The surface covered by this nanobody lay on a Holliday junction resolvase from Nitrososphaerota, an enzyme that cuts four-way DNA junctions. It took in several strands, the loops adjoining them and one side of a helix.

The target sequence: MSYAKGRRFEWRVKDLLEARGWIVVRAARSKPVDLVAMKGGRILLIECKYDSSISKDRRRLLLELAEGAGAKPVLAKKRRYERGVKLIDLRDGGELSLEEL

The starting nanobody: ELQLVESGGGLVQAGGSLTVSCAASGFTSGYNIMHWSRQAPGKERELVATIFSNGAIIYADTVKGRFTISRDNAKNTLYLQMNSLKPEDTAMYYCARVNLGPGGRTYWGQGTQVTVSG

All structures and effects on binding described here came from computational prediction, not from laboratory measurement. Residues are numbered sequentially along each chain, not by an antibody scheme. The starting design could not be placed on the target with confidence.

When introduced into the binder's CDR3, G104S impaired predicted binding. Serine added a small polar side chain and restricted a flexible backbone, but neither version had a reliable pose, so no contact could explain the loss.

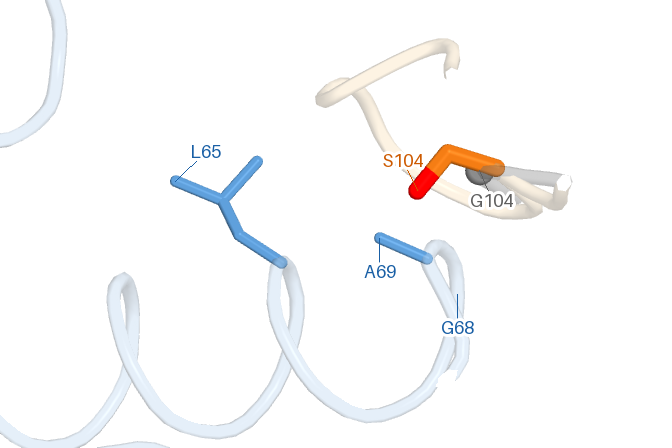
G104S beside target Leu65, Gly68 and Ala69, with the old side chain in gray, the new one in orange and target residues in blue. The close-ups each come from a single predicted structure, whose polar contacts are dashed; the text counts only contacts that most of the models share.

The predicted outcome for R105Y, with the start as the point of comparison, was a loss. An aromatic ring replaced a positive charge in CDR3, and the binder's placement remained too uncertain to interpret.

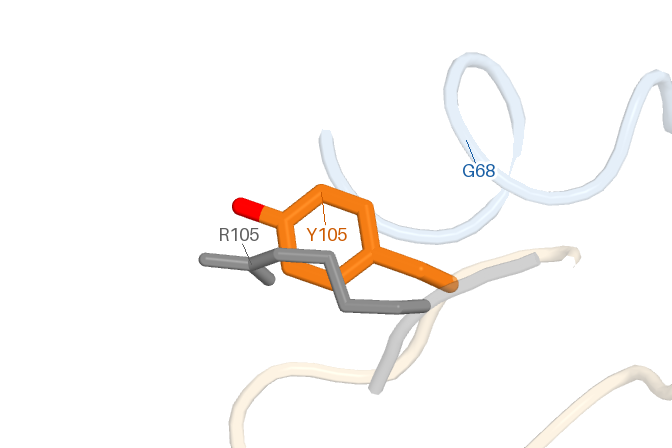
R105Y with target Gly68.

Mutant L100Y showed diminished binding in the model. This edit exchanged a branched aliphatic side chain in CDR3 for a larger aromatic one, again without producing a trustworthy pose.

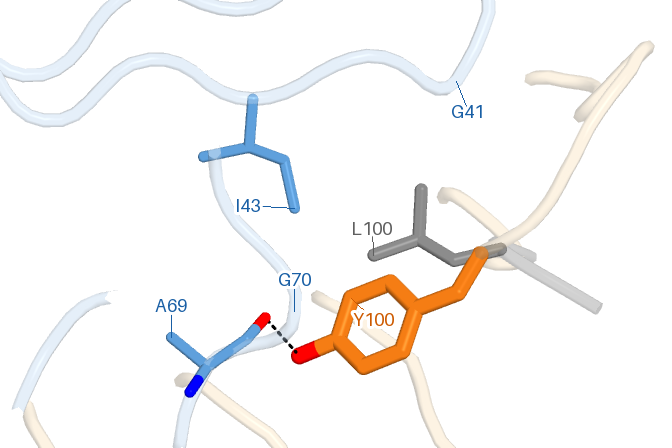
L100Y near target Gly41, Ile43, Ala69 and Gly70.

Introduced together, I58H in CDR2 and G104M in CDR3 weakened predicted binding. The complex stayed unsettled, and the effects of the polar ring and the long, flexible methionine could not be separated. The start remained the best design so far.

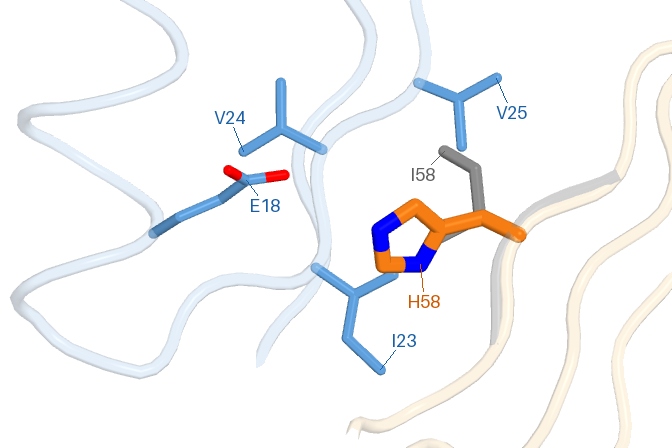
I58H near target Glu18, Ile23, Val24 and Val25.

For I58N, the computed outcome against the start was a large gain. The binder now took a defined position, in which its Asn58 lay against target Met38 and Gly41 and made a hydrogen bond to the Gly41 backbone. Glycine leaves its main chain accessible, and an asparagine amide can pair with it as isoleucine cannot. That bond plausibly helped to locate CDR2 on the target loop. The edit was carried forward.

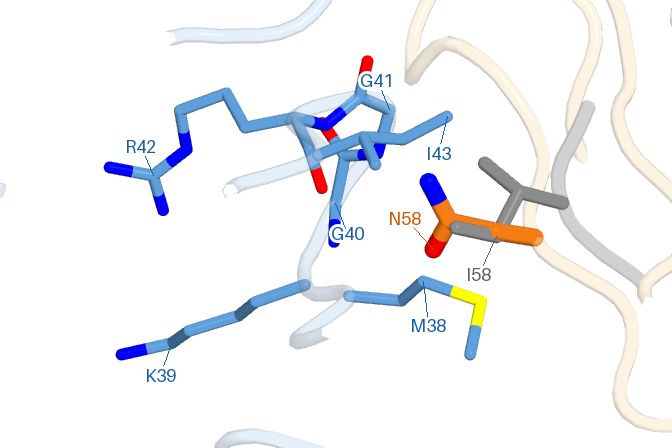
I58N beside the target segment from Met38 to Ile43.

With L100A added to this design, predicted binding diminished. Binder Leu100 had rested on Leu65 of the target helix, whereas alanine touched Pro32 in a target loop. Other contacts shifted too: binder Tyr31 moved from target Ala27 to Pro32, binder Phe52 moved from Val25 to Ile43, and binder Tyr59 lost its backbone hydrogen bond with Gly41. Alanine was probably too short to maintain the hydrophobic contact with the helix.

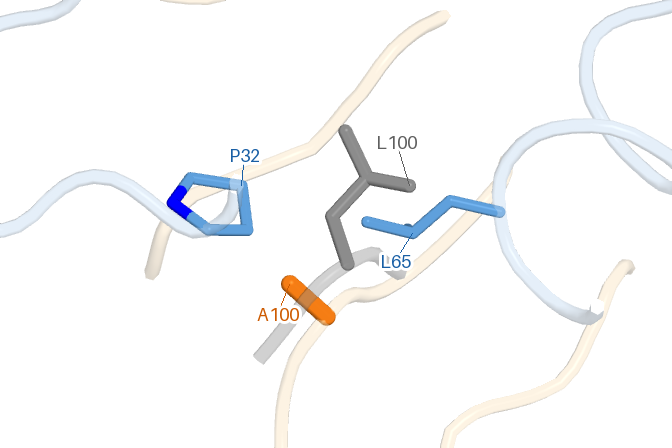
L100A with target Pro32 and Leu65.

When introduced into the Asn58 binder, L100Y greatly impaired modelled binding. Where leucine had met target Leu65, tyrosine left the whole complex without a dependable pose. With both a smaller and a larger residue disfavored, the position appeared to suit a medium-sized aliphatic side chain, and Leu100 stayed.

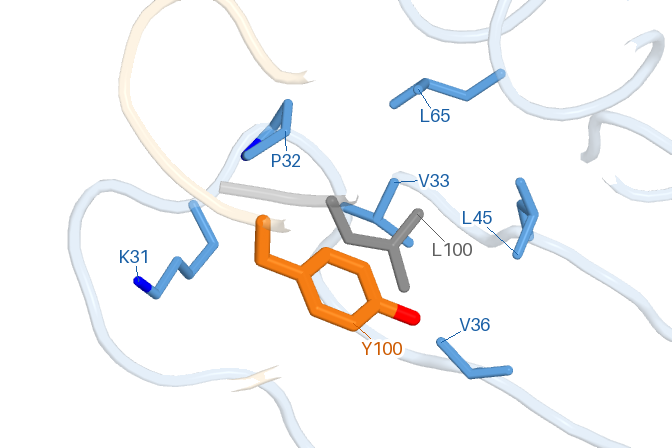
L100Y among target Lys31, Pro32, Val33, Val36, Leu45 and Leu65.

The predicted outcome for Y31F with N58F, relative to the best design so far, was a loss. In CDR1, binder residue 31 exchanged target Ala27 for Val25 and Val36. Binder Phe58 kept target Met38 and reached Ile23, but its ring could not form the hydrogen bond to Gly41, and the neighboring bond from binder Tyr59 also disappeared. The loss of these polar links was a likely cause, although the paired edits prevented firm attribution.

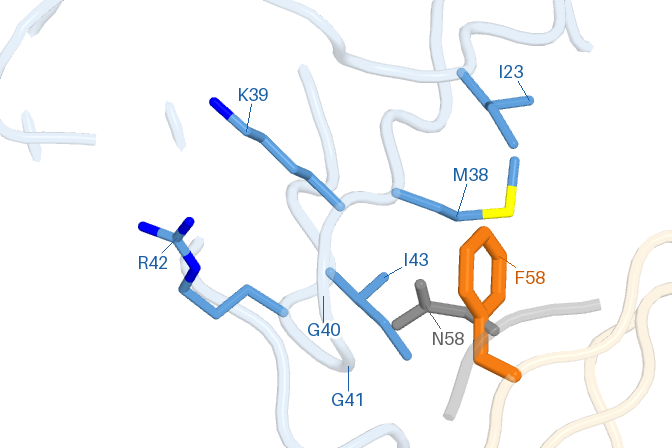
N58F near target Ile23 and the segment from Met38 to Ile43.

Mutant V98I was predicted to bind less well. In CDR3, Val98 had fitted against Leu65, Gly68 and Ala69 of the target helix, and isoleucine retained only Leu65 and Ala69. Binder His35 lost its hydrogen bond to the Gly68 backbone and its contact with Ala69, while binder Leu100 left Leu65. Glycine and alanine allow a partner to approach a helix closely, so even one extra carbon may have held the binder away. New contacts with target Ser30 and Met38 did not compensate.

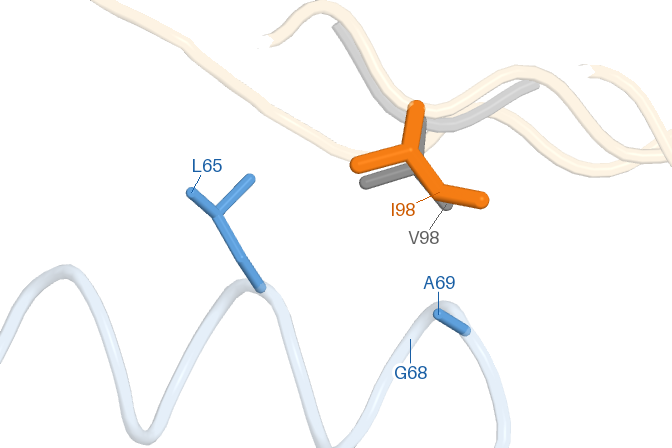
V98I against target Leu65, Gly68 and Ala69.

Placed in CDR2 of the Asn58 binder, F52L improved predicted binding. Leucine covered the same target strand residues as phenylalanine: Val25, Val36 and Met38. Elsewhere, binder Leu100 gained target Val33, and binder Tyr59 lost its backbone bond with Gly41. These contacts did not clearly explain the gain, though a smaller, nonplanar side chain may have settled more easily into the hydrophobic patch. The design carrying I58N and F52L became the best so far.

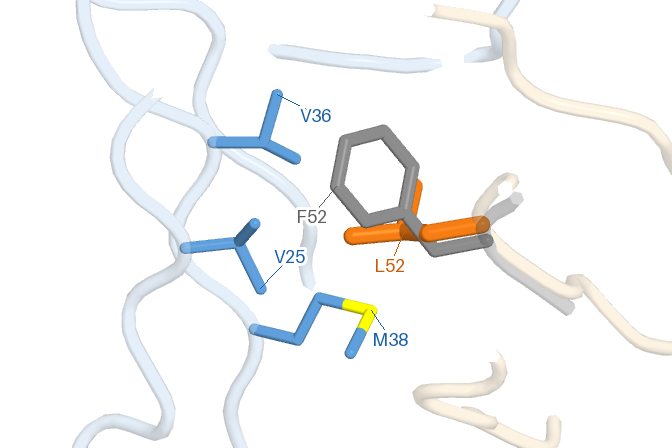
F52L against target Val25, Val36 and Met38.

Against that design, the computed outcome for I33Y was a large loss. Ile33 in CDR1 had only grazed target Val36, Leu45 and Ala69, while tyrosine made fuller contact with Val36 and Ile43. However, binder His35 lost its hydrogen bond to target Gly68, binder Val98 lost contact with the same residue, and binder Asn58 shifted toward target Lys39 and Gly40. The bulky ring seemed to gain its own contacts at the expense of the close fit on the helix.

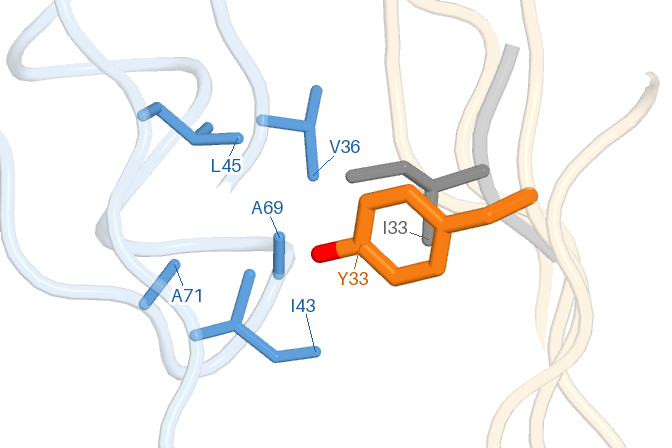
I33Y among target Val36, Ile43, Leu45, Ala69 and Ala71.

In the double mutant G104I and T106Q, predicted binding fell sharply. Binder Gly104 had lain at the edge of target Leu61 and Leu65, with binder Thr106 against Gly68. The nanobody now adopted a different pose, in which Ile104 met target Pro32, Val33 and Leu45, and Gln106 merely brushed Gly41, Ile43 and Ala69. Either enlargement might have dislodged this stretch of CDR3 from its place on the helix.

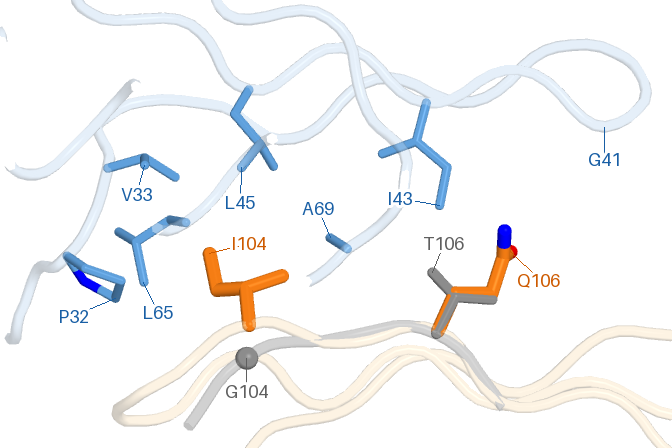
G104I and T106Q with target Pro32, Val33, Gly41, Ile43, Leu45, Leu65 and Ala69.

When introduced into the best design so far, V98L severely impaired modelled binding. Like isoleucine before it, leucine kept target Leu65 and Ala69 but lost Gly68, and the hydrogen bond from binder His35 to Gly68 again disappeared. Two larger aliphatic residues had thus caused similar disruption, suggesting that valine already filled the available space.

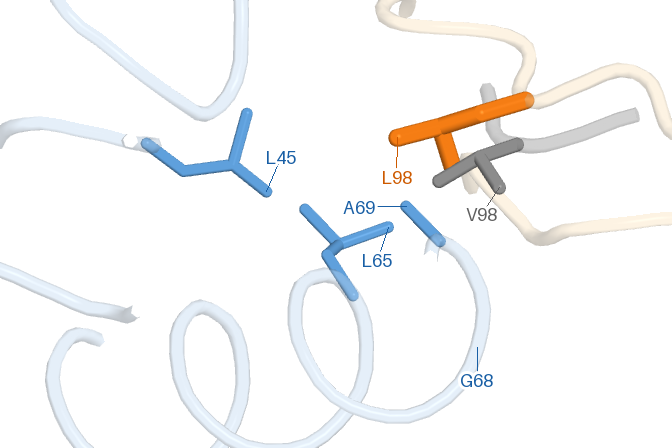
V98L near target Leu45, Leu65, Gly68 and Ala69.

The predicted outcome for T106L, on the same background, was a large loss. Leucine still touched target Gly68, as threonine had, but contacts vanished between binder Val98 and Gly68, binder Leu100 and Val33, and binder Asn58 and Gly41. A longer side chain on the shallow helix surface may have tilted the binder. That reading also fitted the earlier design containing Gln106, although a role for the threonine hydroxyl could not be excluded.

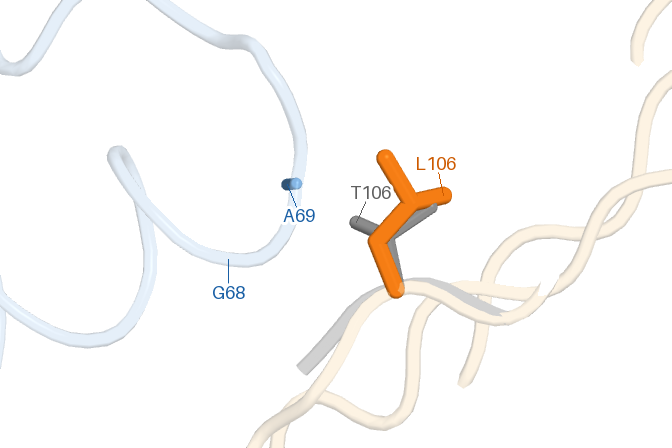
T106L beside target Gly68 and Ala69.

Mutant L52W showed greatly diminished binding in the prediction. Binder Leu52 had sat on target Val25, Val36 and Met38, but with tryptophan no reliable placement remained. The order at this position, leucine ahead of phenylalanine and tryptophan far behind leucine, suggested a hydrophobic patch with limited room for rigid rings.

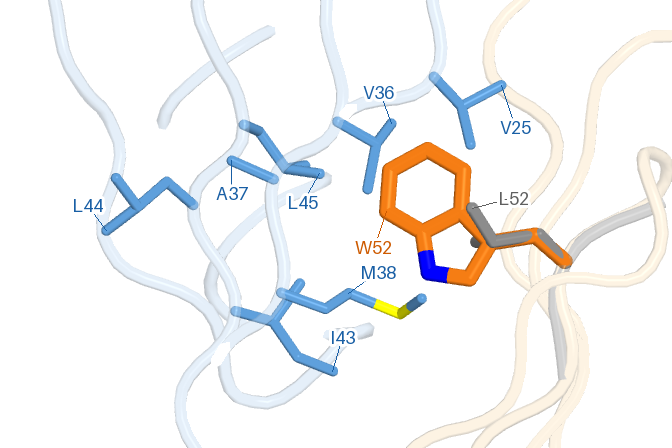
L52W near target Val25, Val36, Met38, Ile43 and Leu45.

Added together to the design carrying I58N and F52L, Y31F and G104S improved predicted binding. Binder Tyr31 had contacted target Ala27, Val33 and Val36; phenylalanine, lacking the hydroxyl, exchanged Val33 for Val25 on this nonpolar surface. Binder Ser104 rested against target Leu61 and Leu65, which glycine had scarcely reached. Binder Ile33 closed onto target Val36 and binder Tyr59 regained its backbone bond with Gly41, while binder Asn58 lost its packing against Gly41 but kept its hydrogen bond.

Both edits were retained, and neither could be credited alone. Each had appeared in a disfavored design, G104S in a binder with no settled pose and Y31F alongside N58F, so their value probably depended on the rest of the interface.

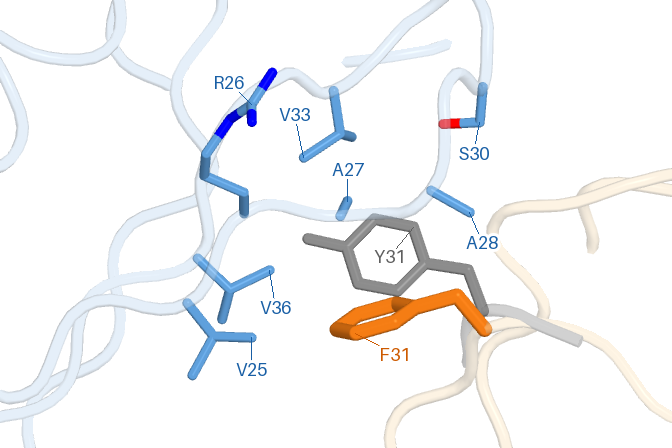
Y31F among target Val25, Ala27, Val33 and Val36.

The best design overall carried Y31F, F52L, I58N and G104S. It had a confidently modelled interface and was predicted to bind far better than the start.

Its sequence: ELQLVESGGGLVQAGGSLTVSCAASGFTSGFNIMHWSRQAPGKERELVATILSNGAINYADTVKGRFTISRDNAKNTLYLQMNSLKPEDTAMYYCARVNLGPGSRTYWGQGTQVTVSG

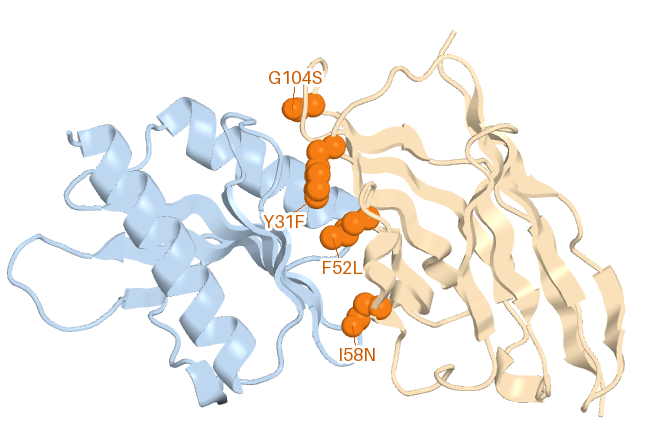
The whole final complex, with the target in pale blue, the binder in pale orange and the side chains that differ from the start as orange spheres.

Taken together, the predictions favored a binder that matched three parts of the target. At the Gly41 loop they favored hydrogen bonds to the backbone, supplied by the small amide of binder Asn58 and the main chain of Tyr59. Over the strands bearing Val25, Val36 and Met38 they favored hydrophobic residues of restrained size: leucine at binder position 52, isoleucine at 33 and, in company with Ser104, phenylalanine at 31. Binder Leu47 and Thr50 against target Ile43, and Asn54 against Val25, completed this surface but were never varied.

Along the target helix, the predictions favored close approach, with valine at binder position 98, leucine at 100, compact serine and threonine at 104 and 106, and His35 bonded to the target Gly68 backbone. They disfavored hydrophobic residues in place of Asn58, alanine or tyrosine at 100, and added bulk at 33, 52, 98 or 106, even where the larger side chain made new contacts of its own.